The target is a NIPSNAP domain-containing protein from Chloroflexota, or possibly one domain of it. Its site consists mostly of helices, bordered by strands and a loop, and mixes hydrophobic with charged side chains.

Target sequence: MAILQRRIFYGKVGKGAELIEHVRRMDAIMTDHGVVNSMKVLSDFNSGRTDRTDRIVVEFRYDSLSDMESVETQMLTEPGSQKDFDEFVAGLGELIHHSEVEHWRLHS

Starting nanobody: EVQLVESGGGLVQAGGSLRLSCAASGSLLEFALVGWYRQAPGKQRVVVASIGRYGGIYYSNSVKGRFTISRDNAKNTVYLQMNSLKPEDTAVYYCWLYDYTLKRYWGQGTQVTVSS

Predicted complex (target, then binder):
């Protein structure tokens, strides 16, 4: 069962453009450590709510729960990628107030 | 704020066994990964083992076949069974968690000393 993971970043006022550029580092880190994933970056527009203008969504698709967990284990525990993701998370602290994660099953 | 409390460290002779425990103040089901790092004197912290929410397990090469990580979600506790201990396993062992927002939490550490 394919899985869609959505990482929802709630940007500080006026930080949306900077946040878009920052989240691209997630794909760059994964690629540098040999993980190919179809990452998509979405920005909220025209939703009729002012509290969502700096919200950025990053989507990852995985072939299964086990594939998702294998990638997460590699990225978050191996020394090179762990250091890179720690630096990425530190940079997020300057840009967001809050983040959330959603996991969706993809039905075909 | 999640809090982590390690226990089970101590002095043991080479070839012996110890079981480390790490109790979390919140539900382990809120975390993507949980595991153990160790830091030998004068060295950097390095990963020992991790276990994912869905049961994926990683061991460093230096502990494969000797250490077993497990988790008890009902008790919000992670275990590290350490068998066939060697002097090079001497270190402070740290429990850690990663949540799905990529935030990492550390315990205070527990000393493991393996004498020859």

All structures and outcomes here came from computation, not from measured binding. Residues are numbered sequentially along each chain, not by an antibody scheme, and edited residues always belong to the binder.

## Candidate 1: Leu102 to Gln

In CDR3, Leu102 lay against the target's Arg7, Leu76 and Val89. Replacing it with Gln gave a far poorer predicted binder than the starting design, and the edit was dropped. No reliable binding pose emerged. A polar amide probably suited these largely hydrophobic surroundings badly.

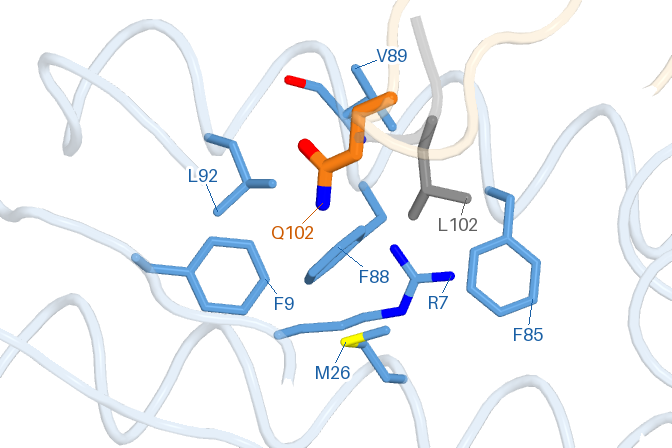
Leu102 (gray) to Gln (orange), overlaid on the earlier pose, with target Arg7, Phe9, Met26, Phe85, Phe88, Val89 and Leu92 (blue). Each close-up shows one of several predicted models, with close polar atoms joined by dashes; the description keeps to bonds found in a majority of the models.

## Candidate 2: Gly52 to Lys

Gly52, in CDR2, only grazed the target's Glu69. Lys was predicted to impair binding severely and was discarded. The binder could no longer be placed with confidence, perhaps because the long side chain lacked room, whatever its attraction to the glutamate.

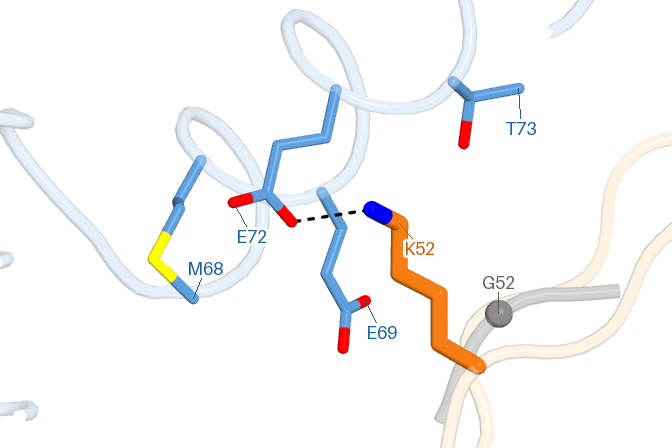
Gly52 to Lys, with target Met68, Glu69, Glu72 and Thr73.

## Candidate 3: Gly56 to Asp

Further along CDR2, the backbone of Gly56 hydrogen-bonded to target Glu69. The Asp variant was a poorer predicted binder, so Gly stayed. Asp touched Glu69 but lost the hydrogen bond. That loss and repulsion between the carboxylates likely outweighed new salt bridges from binder Arg53 to target Glu69 and Glu72.

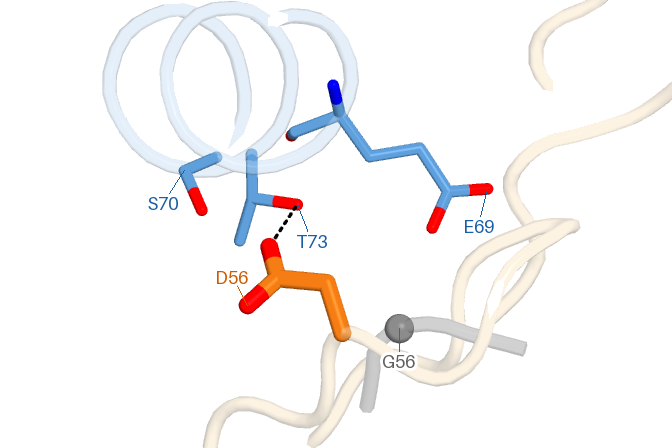
Gly56 to Asp, with target Glu69, Ser70 and Thr73.

## Candidate 4: Arg104 to Ser

Arg104 of CDR3 formed a salt bridge with target Asp86. Shortening it to Ser impaired predicted binding, and Arg was retained. Ser found no lasting partner, and binder Tyr98 also lost its hydrogen bond to Asp86. Ser was probably too short to hold this edge of the site.

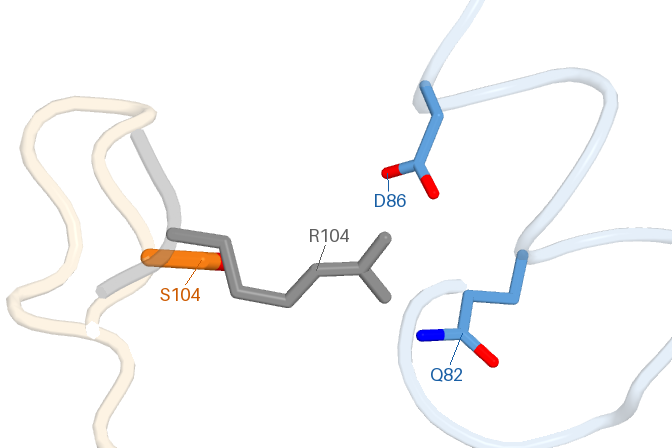
Arg104 to Ser, with target Gln82 and Asp86.

## Candidate 5: Ser50 to Arg

Ser50, in CDR2, brushed the target's Thr73 and Thr77. With Arg there, the design was a much poorer predicted binder, leaving the start as the best design so far. Its pose was too uncertain to interpret, though crowding against the helix is a plausible cause.

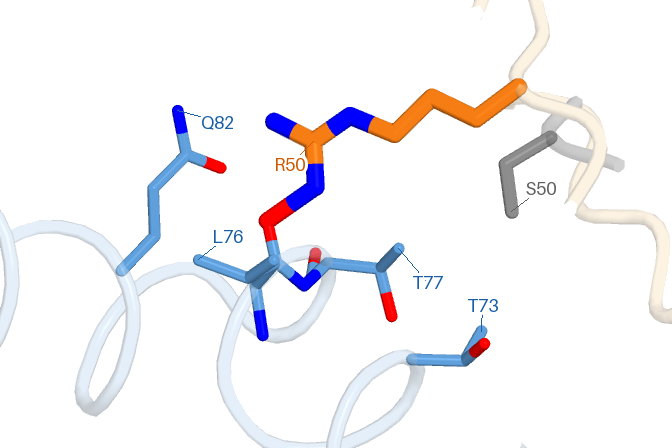
Ser50 to Arg, with target Thr73, Leu76, Thr77 and Gln82.

## Candidate 6: Leu102 to Trp

Leu102 still touched target Arg7, Leu76 and Val89. Trp was predicted to improve binding and was carried forward. It kept Arg7 and Val89 as neighbors and reached the target's Phe9, Met26, Phe85, Phe88 and Leu92. The large ring seemed to fill a hydrophobic pocket that Leu only partly occupied and that polar Gln did not suit.

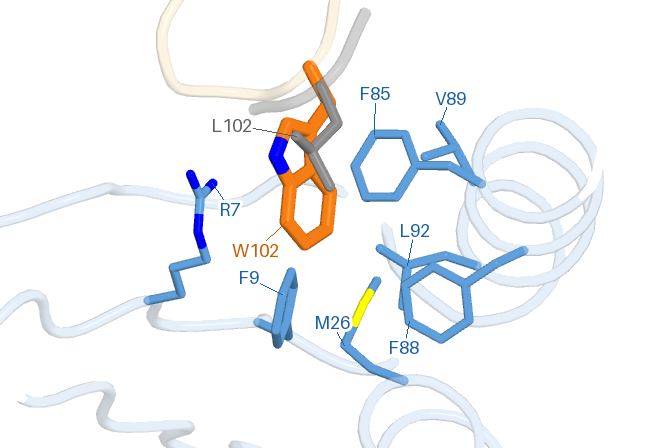
Leu102 to Trp, with target Arg7, Phe9, Met26, Phe85, Phe88, Val89 and Leu92.

## Candidate 7: Gly56 to Tyr

Gly56 met target Glu69 through a backbone hydrogen bond. Tyr made a better predicted binder and joined Trp102 in the best design so far. Unlike Asp, it preserved that bond, while resting on target Glu69, Ser70 and Thr73. Covering more of the helix without adding negative charge probably helped.

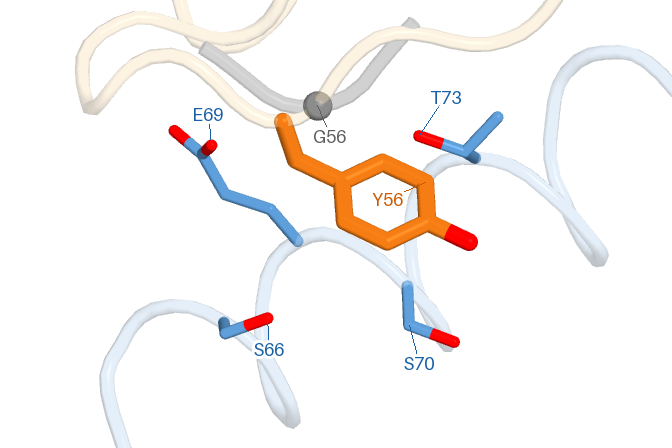
Gly56 to Tyr, with target Ser66, Glu69, Ser70 and Thr73.

## Candidate 8: Gly52 to Ala, Tyr58 to His, Tyr98 to Ile

In CDR2, Gly52 skimmed target Glu69 and Tyr58 leaned on target Thr73. In CDR3, Tyr98 touched target Leu76 and, at least in the starting design, hydrogen-bonded to Asp86. Together the edits improved predicted binding, and all three were kept.

Ala52 fitted against Glu69, His58 kept Thr73 and added a hydrogen bond to target Glu78, and Ile98 contacted only Leu76. Binder Arg104 gained contacts with target Gln82 and the Leu76 backbone. The overall fit may have become closer, but no single edit can be credited.

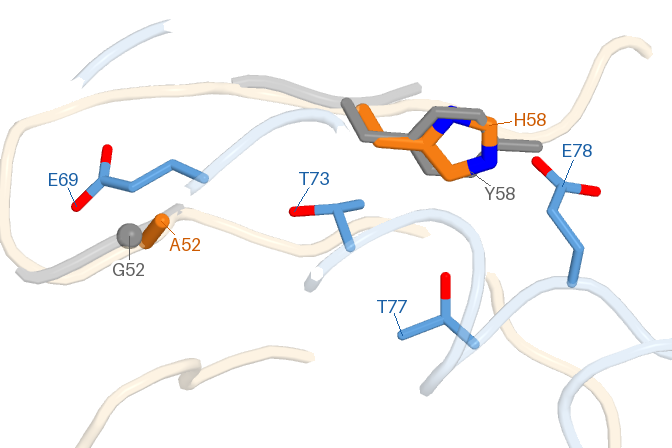
Tyr58 to His and Gly52 to Ala, with target Glu69, Thr73, Thr77 and Glu78.

## Candidate 9: Thr101 to Ser

Thr101 of CDR3 made glancing contact with target Arg7, Ser99 and Val101. Predicted binding was about the same with Ser, which was not adopted. Ser had no persistent contact, and the lost methyl group had apparently contributed little.

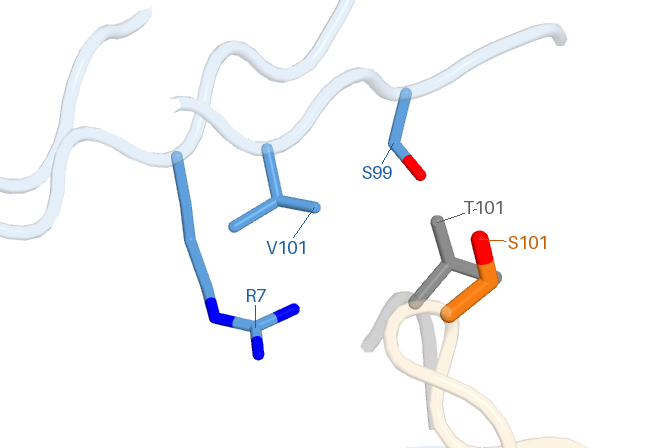
Thr101 to Ser, with target Arg7, Ser99 and Val101.

## Candidate 10: Ala32 to Met

From CDR1, Ala32 just reached target Glu72. The Met variant was a better predicted binder and became the best design so far. Met lay against target Glu72 and Leu76, while binder Tyr54 gained contacts with target Met68 and His103. The longer side chain likely filled a gap, offsetting losses such as the hydrogen bond from binder Tyr37 to target Gln82.

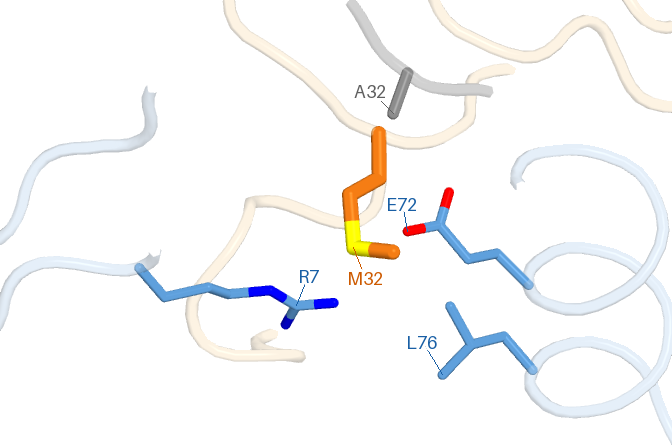
Ala32 to Met, with target Arg7, Glu72 and Leu76.

## Candidate 11: Ile57 to Leu

Ile57, in CDR2, had no consistent contact with the target. Leu left predicted binding essentially unchanged, so Ile remained. Leu found no partner either, suggesting that this side chain lay outside the interface.

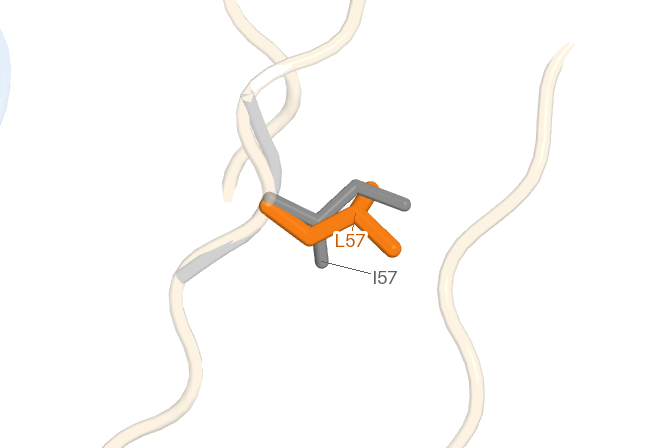
Ile57 to Leu, with no target residue near enough to draw.

## Candidate 12: Tyr56 to Pro

Tyr56 covered target Glu69, Ser70 and Thr73, with its backbone bonded to Glu69. Pro was predicted to impair binding greatly and was rejected. It touched only Glu69, without the hydrogen bond, and binder Tyr54 lost target Met68 and His103. Proline has no backbone NH to donate, and its rigid ring may also have distorted the loop.

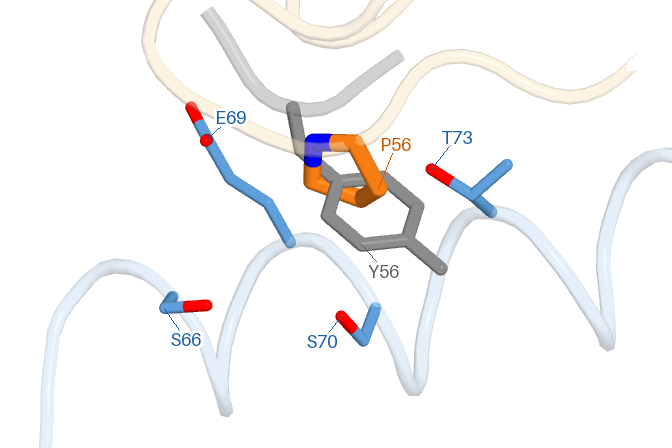
Tyr56 to Pro, with target Ser66, Glu69, Ser70 and Thr73.

## Candidate 13: Ile98 to Phe

Ile98 sat against target Leu76. Phe produced a poorer predicted binder and was not kept. The ring retained Leu76 and added target Phe85, but binder Arg104 lost its hydrogen bond to the Leu76 backbone. The extra bulk may have displaced that arginine.

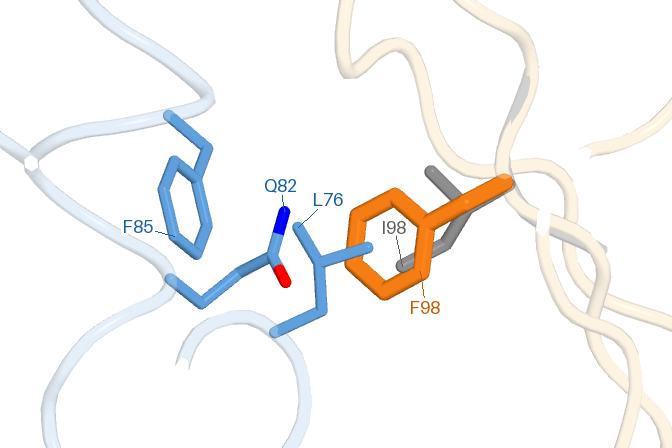
Ile98 to Phe, with target Leu76, Gln82 and Phe85.

## Candidate 14: Arg104 to Ile

In the best design so far, Arg104 hydrogen-bonded to the target's Leu76 backbone and lay along Gln82. Ile was predicted to impair binding, so Arg stayed. Ile lost both contacts and merely grazed target Asp86, while binder Tyr54 lost target Met68 and His103. Like Ser, it probably lacked the reach for arginine's polar interactions.

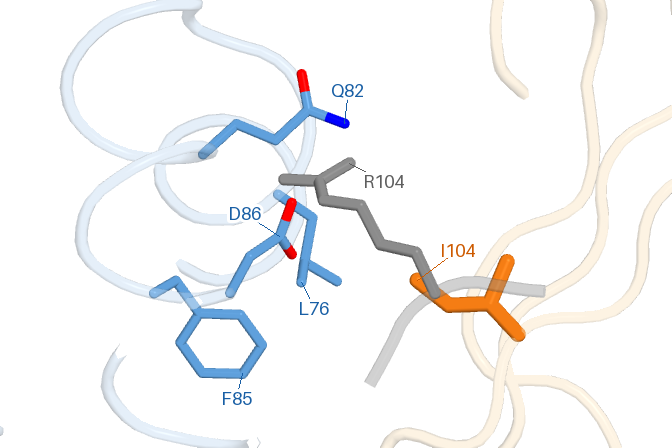
Arg104 to Ile, with target Leu76, Gln82, Phe85 and Asp86.

## Candidate 15: Tyr54 to Leu

Tyr54 of CDR2 contacted target Leu65, Met68, Glu69 and His103, hydrogen-bonding to His103 and, through its backbone, to Glu69. The Leu variant, a poorer predicted binder, was set aside. It held Leu65 and Glu69 but lost Met68 and His103, suggesting that the ring and hydroxyl served to bridge helix and strand.

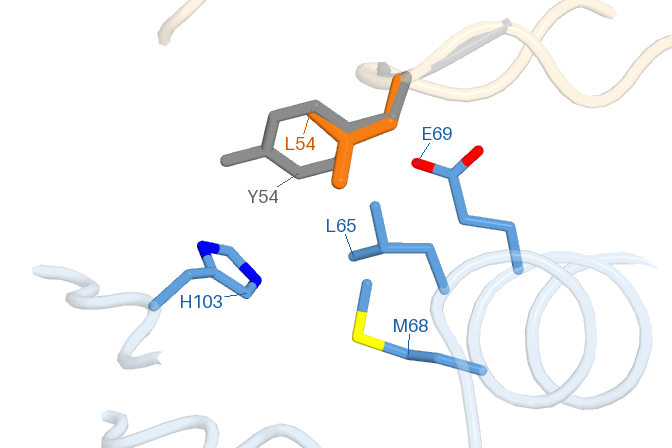
Tyr54 to Leu, with target Leu65, Met68, Glu69 and His103.

## Candidate 16: Tyr56 to Leu

Tyr56 lay across target Glu69, Ser70 and Thr73. Leu gave a comparable predicted binder, and Tyr was retained. Leu lost Thr73 but kept the other two contacts and the backbone bond to Glu69. An aromatic ring thus seemed unnecessary, provided an uncharged side chain covered the helix and that bond survived.

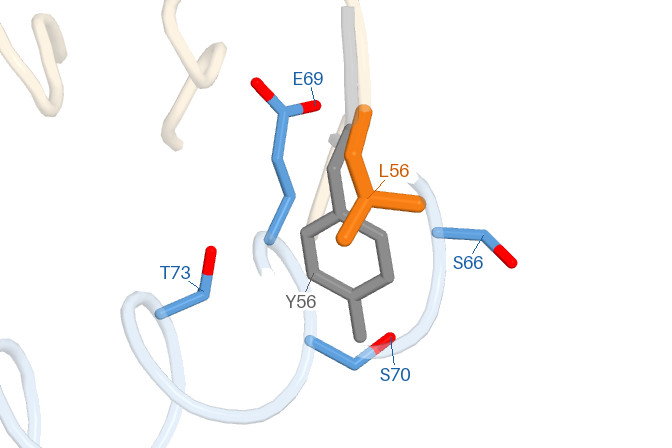
Tyr56 to Leu, with target Ser66, Glu69, Ser70 and Thr73.

## What the target wants

The best design overall was candidate 10, a far better predicted binder than the start, with a confidently modelled interface. It carried Ala32 to Met, Gly52 to Ala, Gly56 to Tyr, Tyr58 to His, Tyr98 to Ile and Leu102 to Trp.

Final sequence: EVQLVESGGGLVQAGGSLRLSCAASGSLLEFMLVGWYRQAPGKQRVVVASIARYGYIHYSNSVKGRFTISRDNAKNTVYLQMNSLKPEDTAVYYCWLIDYTWKRYWGQGTQVTVSS

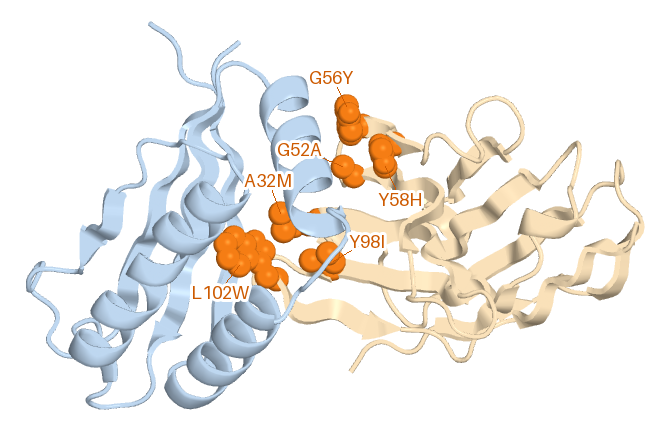
The final complex, with the target pale blue, the binder pale orange and the changed side chains as orange spheres.

The predictions favored a large hydrophobic ring at binder position 102. In the final model, Trp102 had partly changed neighbors and sat among target Met26, Ile29, Met30, Met75, Leu76, Phe85 and Phe88. Around target Leu76, they favored binder Met32, Ile over Phe at 98, and the long, polar Arg104. Binder Leu33, Trp96 and Tyr100 also lined the interface but were never varied.

In CDR2, the backbone of binder residues 53 to 56 held target Glu69 through hydrogen bonds. Here the predictions favored small residues at 50 and 52, Tyr at 54, and Tyr or Leu at 56, while conservative edits at 57 and at CDR3 position 101 mattered little. They argued against long, charged side chains at 50 and 52, Asp or Pro at 56, polar Gln at 102, and shorter side chains at 54 and 104.